Designing a nanobody against Pseudomonas general secretion pathway protein M

The target is general secretion pathway protein M from Pseudomonas, possibly a single domain of it: MRYLQEHAPQVRALQGKPQISIDSAALQGLITGSAAGQSLSIERLDNQSDGGLQVSLQPTDFARLLRWLISLVEQGVRVEEARLKRAEKGLVSTRLLLRNS

The starting binder is this nanobody, with both chains numbered sequentially and no antibody scheme applied: QVQLQESGGGLVQAGGSLRLSCAASGTSGIILGMGWYRQAPGKEREFVATILSSGLTIYADSVKGRFTISRDNAKNTVYLQMNSLKPEDTAVYYCAVVVRYYGGNGPPDDYWGQGTQVTVSS

In silico complex, binder last:
Amino acid sequence: MRYLQEHAPQVRALQGKPQISIDSAALQGLITGSAAGQSLSIERLDNQSDGGLQVSLQPTDFARLLRWLISLVEQGVRVEEARLKRAEKGLVSTRLLLRNS
Amino acid sequence: QVQLQESGGGLVQAGGSLRLSCAASGTSGIILGMGWYRQAPGKEREFVATILSSGLTIYADSVKGRFTISRDNAKNTVYLQMNSLKPEDTAVYYCAVVVRYYGGNGPPDDYWGQGTQVTVSS
């Protein structure tokens, strides 16, 4: 667990912390909780090996999607990719790649 | 409260270009994002493009590669460069902003401009 981290500046140069297990669980929890709070329906979540999270949403109103994305950015979530496709009735179908920090 | 002034619309032949501008003034809050929507006669309003305060840009698939959104933060102004215009781009284009107010006494949501007409003829 402690990859020689008592040796902070020098150890930091030699080793990185494992980020996937801790960051992935925290990010996924934030995404699922906040999406539910905004009445967004998640279609798929897929953890990436580098700690990112792919999220697919069922079609939704774009203004609702935008408010959710803004709230995530305010909480430190980075949106690395966003693909939006027009769905029926003016809704959007969304696929995102999200990351902490 | 927030005043949005759109400009740049007009009549253009297919294949042509237009540049829309939207200047926001009178804001007593923080602008979190600015963007464009459009509505053709008899159709529902649809998303076109947005730019967040983080710099993230998002485009509808129908305009990706042809339209470019940008901003000038010093002027609180968003631009939409529209290239390779098609007759199906004909619509009233609305600027929208998302504002967070101190004290929370106003709506936290969108403010909309009056719209500017874009007409693309064949």

All the structures and outcomes here come from model predictions, and none has been measured in an experiment.

We begin with R100T in the binder's CDR3, which comes out behind the starting design in the prediction. A long, positively charged side chain gives way to a short, neutral one. The model cannot place the nanobody reliably with either, so there are no contacts to explain the difference. We keep Arg100.

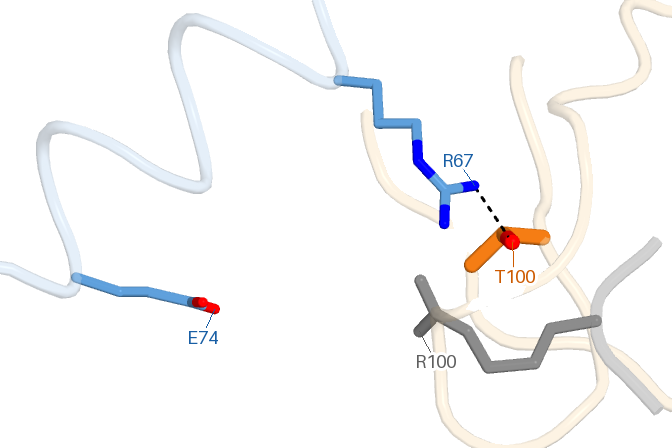
R100T is shown with target Arg67 and Glu74, with the old side chain in gray, the new one in orange and the target's residues in blue. In every panel, a dashed line is a polar contact in that particular model; the text counts only contacts that most of the models share.

The next step pairs L56V in CDR2 with V98R in CDR3, and the result is a poorer predicted binder. One change shortens a hydrophobic side chain, while the other adds bulk and charge at the base of a loop. The binding position remains uncertain, and we cannot tell which change is responsible. The starting design stays as the parent sequence, the one each new step builds on and is compared with.

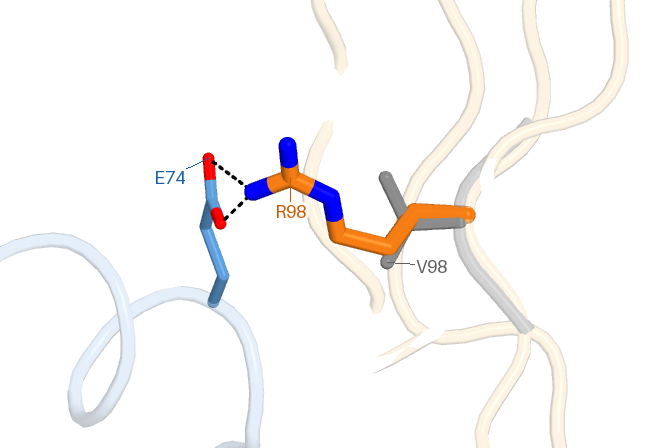
V98R is shown with target Glu74, with the old binder laid onto the new pose.

With S28G, in CDR1, the score is essentially unchanged. Glycine removes a small polar side chain and allows the backbone more freedom, but the model still finds no convincing way to dock the nanobody. Ser28 stays.

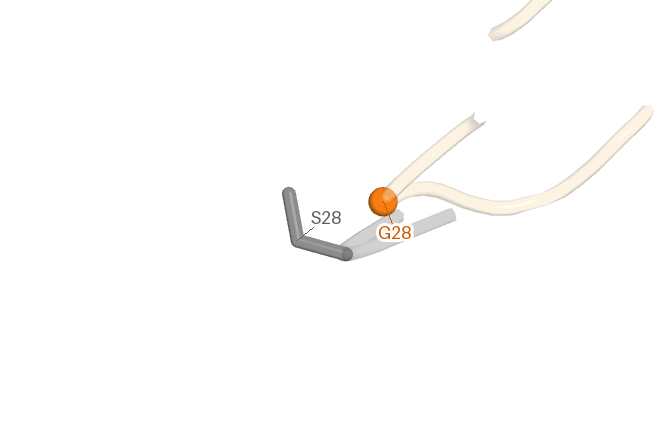
S28G is shown with no target residue close enough to be drawn.

Now we combine S53R in CDR2 with P108L in CDR3, and the design comes out far ahead in the prediction. For the first time we have a complex that the model trusts. The binder's Leu108 rests against target Arg67 and also forms a hydrogen bond with it that involves the backbone. Arg53 makes no consistent contact with the target.

Leucine can lie along the hydrocarbon stem of an arginine, and replacing proline frees the backbone, so it is tempting to credit Leu108. But the changes arrive together, and neither is tested alone. Both enter the parent sequence.

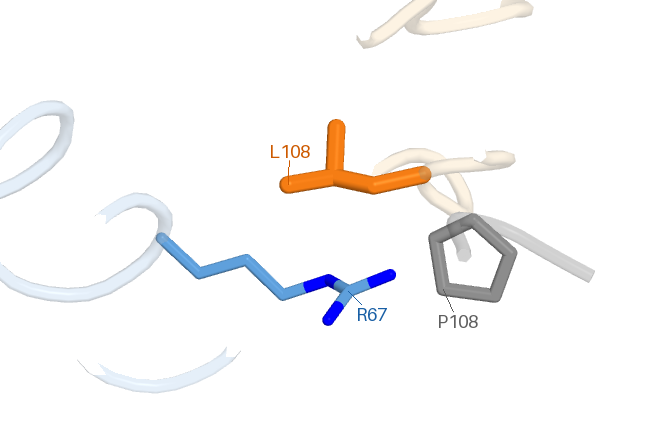
P108L is shown with target Arg67.

Next come S54F and G55K, neighbours in CDR2, and the modelled interface deteriorates sharply. In the parent sequence, Ser54 only grazes target Val73, and Gly55 has no lasting partner. With the two larger residues, the model loses its confidence in the docking. The ring may crowd the target, or the turn may need glycine's flexibility, and this pair cannot separate those possibilities. We keep neither change.

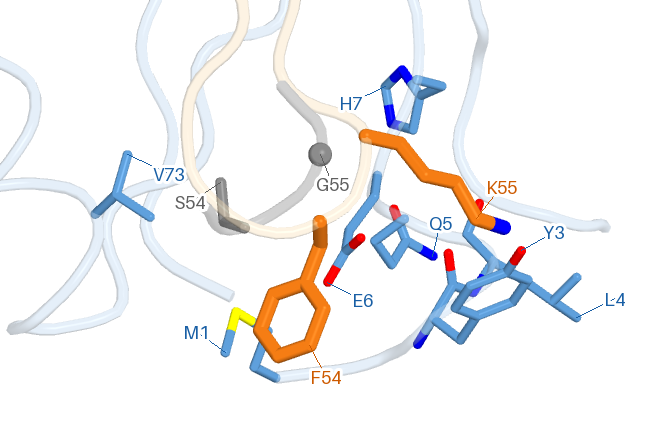
S54F and G55K are shown with target Val73 and N-terminal residues including Met1, Tyr3 and Leu4, with the variant laid onto the earlier design's pose.

L52W, also in CDR2, gives a much poorer predicted binder. The binder's Leu52 sits against Ile70 on a target helix, a natural pairing of aliphatic side chains. With tryptophan there is no longer a dependable binding position. Its broad, rigid ring is probably too large for the space, so Leu52 remains.

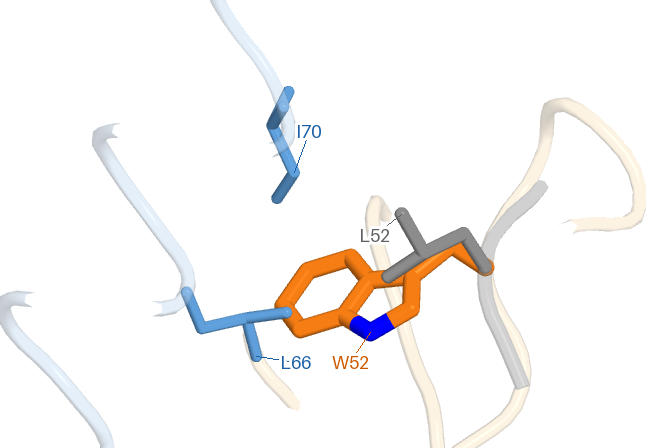
L52W is shown with target Leu66 and Ile70, with the variant laid onto the earlier design's pose.

Back in CDR3, D110E is inferior by the score. The binder's Asp110 forms a salt bridge with target Arg67. Glutamate has the same charge and is just one methylene longer, yet the bridge disappears, the nanobody repositions, and Glu110 merely brushes target Ala63. This suggests that the reach of the side chain matters along with its charge. We hold on to Asp110.

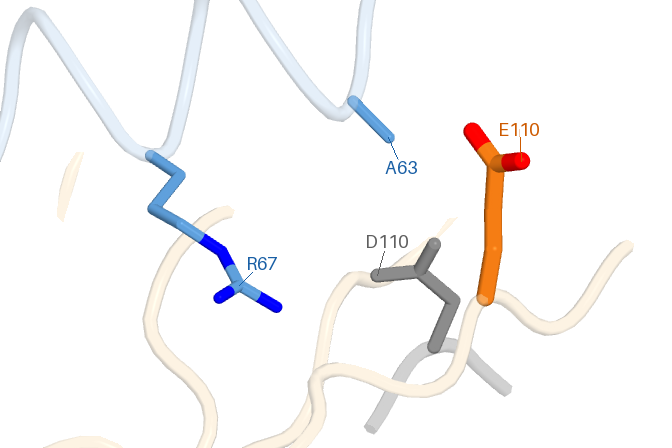
D110E is shown with target Ala63 and Arg67.

At the base of the same loop we try V98T, and the modelled interface improves greatly. The binder's Val98 makes only light contact with target Leu66. Thr98 lightly touches both Leu66 and Ile70, and the nanobody settles into a different position.

Threonine has nearly the shape of valine, with a hydroxyl in place of one methyl group. That may alter how the loop sits, but such faint contacts do not explain so large a gain. Thr98 joins the parent sequence.

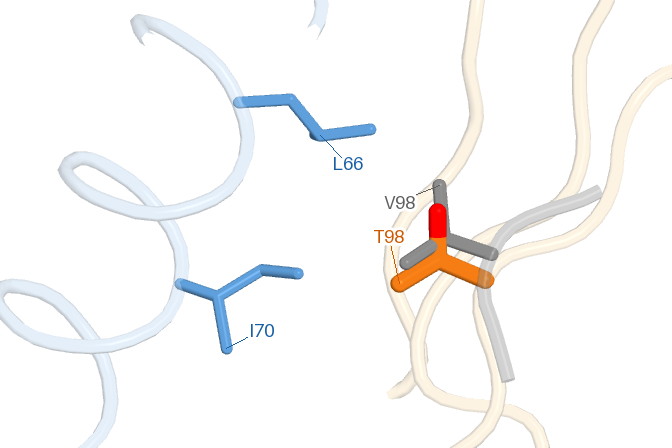
V98T is shown with target Leu66 and Ile70.

The following step joins L56I in CDR2 with D110N in CDR3, and it falls far behind in the prediction. Before the changes, the binder's Leu56 lies against Val79 on a target strand, and Asp110 pairs with target Arg67. Afterwards, the model cannot settle on a complex. Asparagine keeps aspartate's size without its charge, so it cannot form the salt bridge. Isoleucine branches closer to the backbone than leucine and may fit differently. Either could contribute, and both are dropped.

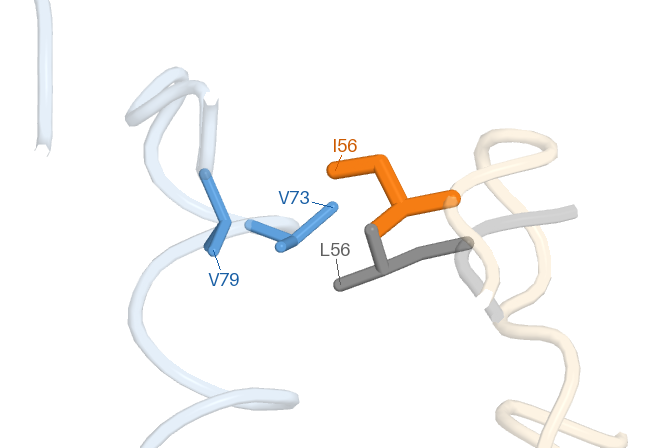
L56I is shown with target Val73 and Val79.

D110A, made on its own, is a far poorer predicted binder. The salt bridge to target Arg67 is gone, Ala110 finds no regular partner, and the nanobody moves on the target. Aspartate has now outperformed both a longer acid and a small neutral residue in single changes, and the asparagine result is consistent with that. We can infer that this position needs a negative charge on a short side chain, and Asp110 stays.

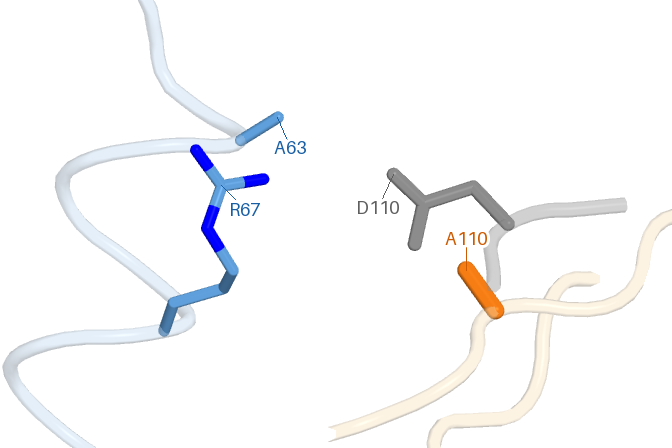
D110A is shown with target Ala63 and Arg67.

We return to CDR2 with L52S, which is markedly inferior by the score. Serine is small and polar, a weak substitute for leucine against target Ile70, and the docking becomes unreliable. Taken with the tryptophan result, this suggests that the site needs a hydrophobic side chain of medium size. We retain Leu52.

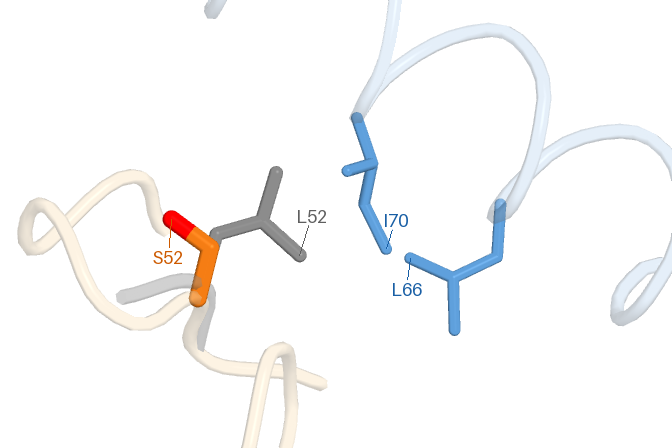
L52S is shown with target Leu66 and Ile70, with the variant laid onto the earlier design's pose.

Two residues along, S54R comes out behind in the prediction. Where Ser54 just skims target Val73, Arg54 leans on Val73 and Glu74 and forms a salt bridge with Glu74. As the nanobody moves, its Arg53 also pairs with Glu74, and its Leu52 reaches Val73.

Now look at the other side of the interface. The binder's framework residue Asp61 loses its close contact with target Arg83 and Leu84, including a hydrogen bond to the Leu84 backbone. The likely reading is that the new contacts on the helix are worth less than those lost on the strand, which is why we have to judge a change across the whole interface. Ser54 is kept.

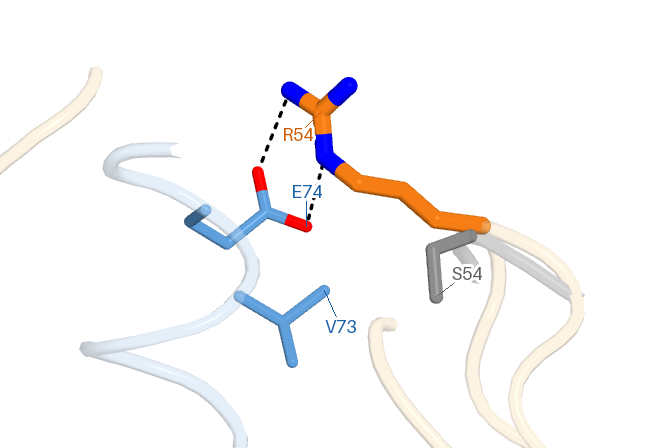
S54R is shown with target Val73 and Glu74, with the old binder laid onto the new pose.

G104S, in the middle of CDR3, leaves the prediction about level. Neither glycine nor serine engages the target in a sustained way, so a small side chain here appears to cost little and add little. The parent sequence keeps Gly104.

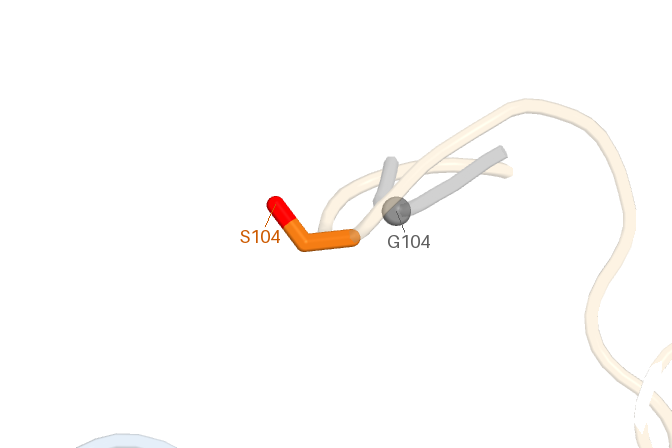
G104S is shown with no target residue close enough to be drawn.

Moving to CDR1, G33A yields a better predicted binder. Gly33 has no side chain and makes no stable contact with the target, whereas the methyl group of Ala33 nestles against target Leu66. It plausibly fills a small gap beside this hydrophobic residue, and alanine may also steady the backbone. We carry Ala33 forward.

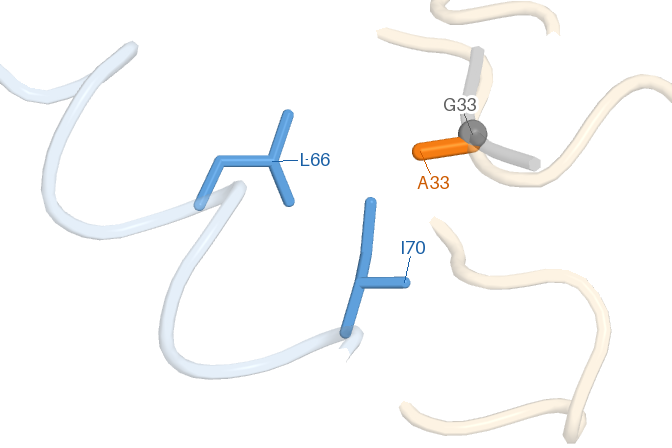
G33A is shown with target Leu66 and Ile70.

At the same position we try A33F, and the modelled interface deteriorates severely. In place of alanine's contact with target Leu66, we get a complex that the model cannot define with confidence. Glycine, alanine and phenylalanine together suggest a shallow space, with room for a methyl group but not for an aromatic ring. Ala33 remains.

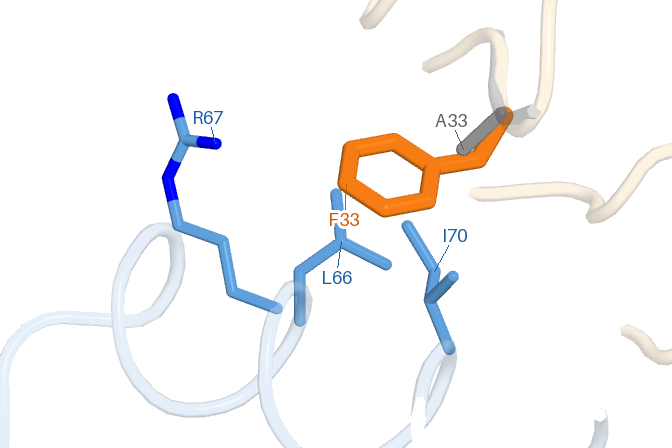
A33F is shown with target Leu66, Arg67 and Ile70, with the variant laid onto the earlier design's pose.

Then I30T in CDR1 is combined with D109H in CDR3, and the design roughly ties with the parent sequence by the score. Binder position 30 has no persistent target contact with either residue, and position 109 only skirts target Arg67, whether aspartate or histidine. Elsewhere, the binder's Asp61 loses its salt bridge with target Arg83, with no clear net cost. Asp109 thus seems much less important than its neighbour Asp110, although the paired changes could mask each other. Neither is adopted.

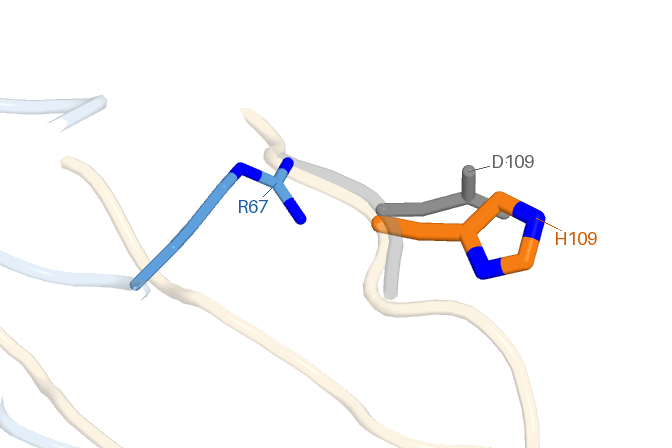
D109H is shown with target Arg67.

The best design overall carries G33A, S53R, V98T and P108L. It is far superior to the start by the score, and the model is confident in its interface.

Here is its sequence: QVQLQESGGGLVQAGGSLRLSCAASGTSGIILAMGWYRQAPGKEREFVATILRSGLTIYADSVKGRFTISRDNAKNTVYLQMNSLKPEDTAVYYCAVTVRYYGGNGPLDDYWGQGTQVTVSS

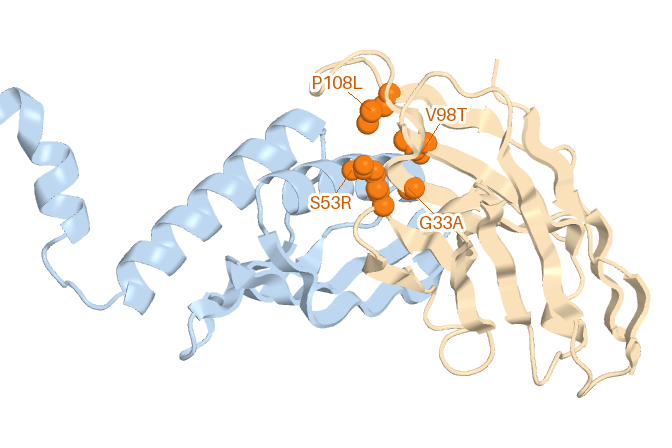
The whole final complex is shown with the target in pale blue, the binder in pale orange and the side chains that differ from the start as orange spheres.

So what does this target want from a binder? On its helix, the predictions favor closely fitted hydrophobic side chains: the binder's Ala33 against target Leu66, and its Leu52 against Leu66 and Ile70, with Leu32 also meeting Ile70. They favor threonine over valine at binder position 98, for reasons the contacts leave open. Around that patch, charges are matched. The binder's short, acidic Asp110 pairs with target Arg67, which Leu108 also rests against, and its Arg100 pairs with target Glu74.

The modelled interface also draws on the framework and CDR2 at positions that are never changed alone, so their preferences are less certain. The binder's Tyr37, Phe47 and Thr50 gather around target Phe62, its Phe47 and Ile58 meet Leu84, and its Leu56 covers Val79. Along the positively charged target strand, the binder's Asp61 pairs with Arg83 and hydrogen bonds to the Leu84 backbone, while its Glu46 pairs with Arg86.

The predictions argue against a large aromatic ring at binder position 33 or 52, a small polar residue at 52, and lengthening or removing the acid at 110. They favor leaving Ser54 and Gly55 small, and avoiding new contacts on the helix that come at the expense of the framework's hold on the strand.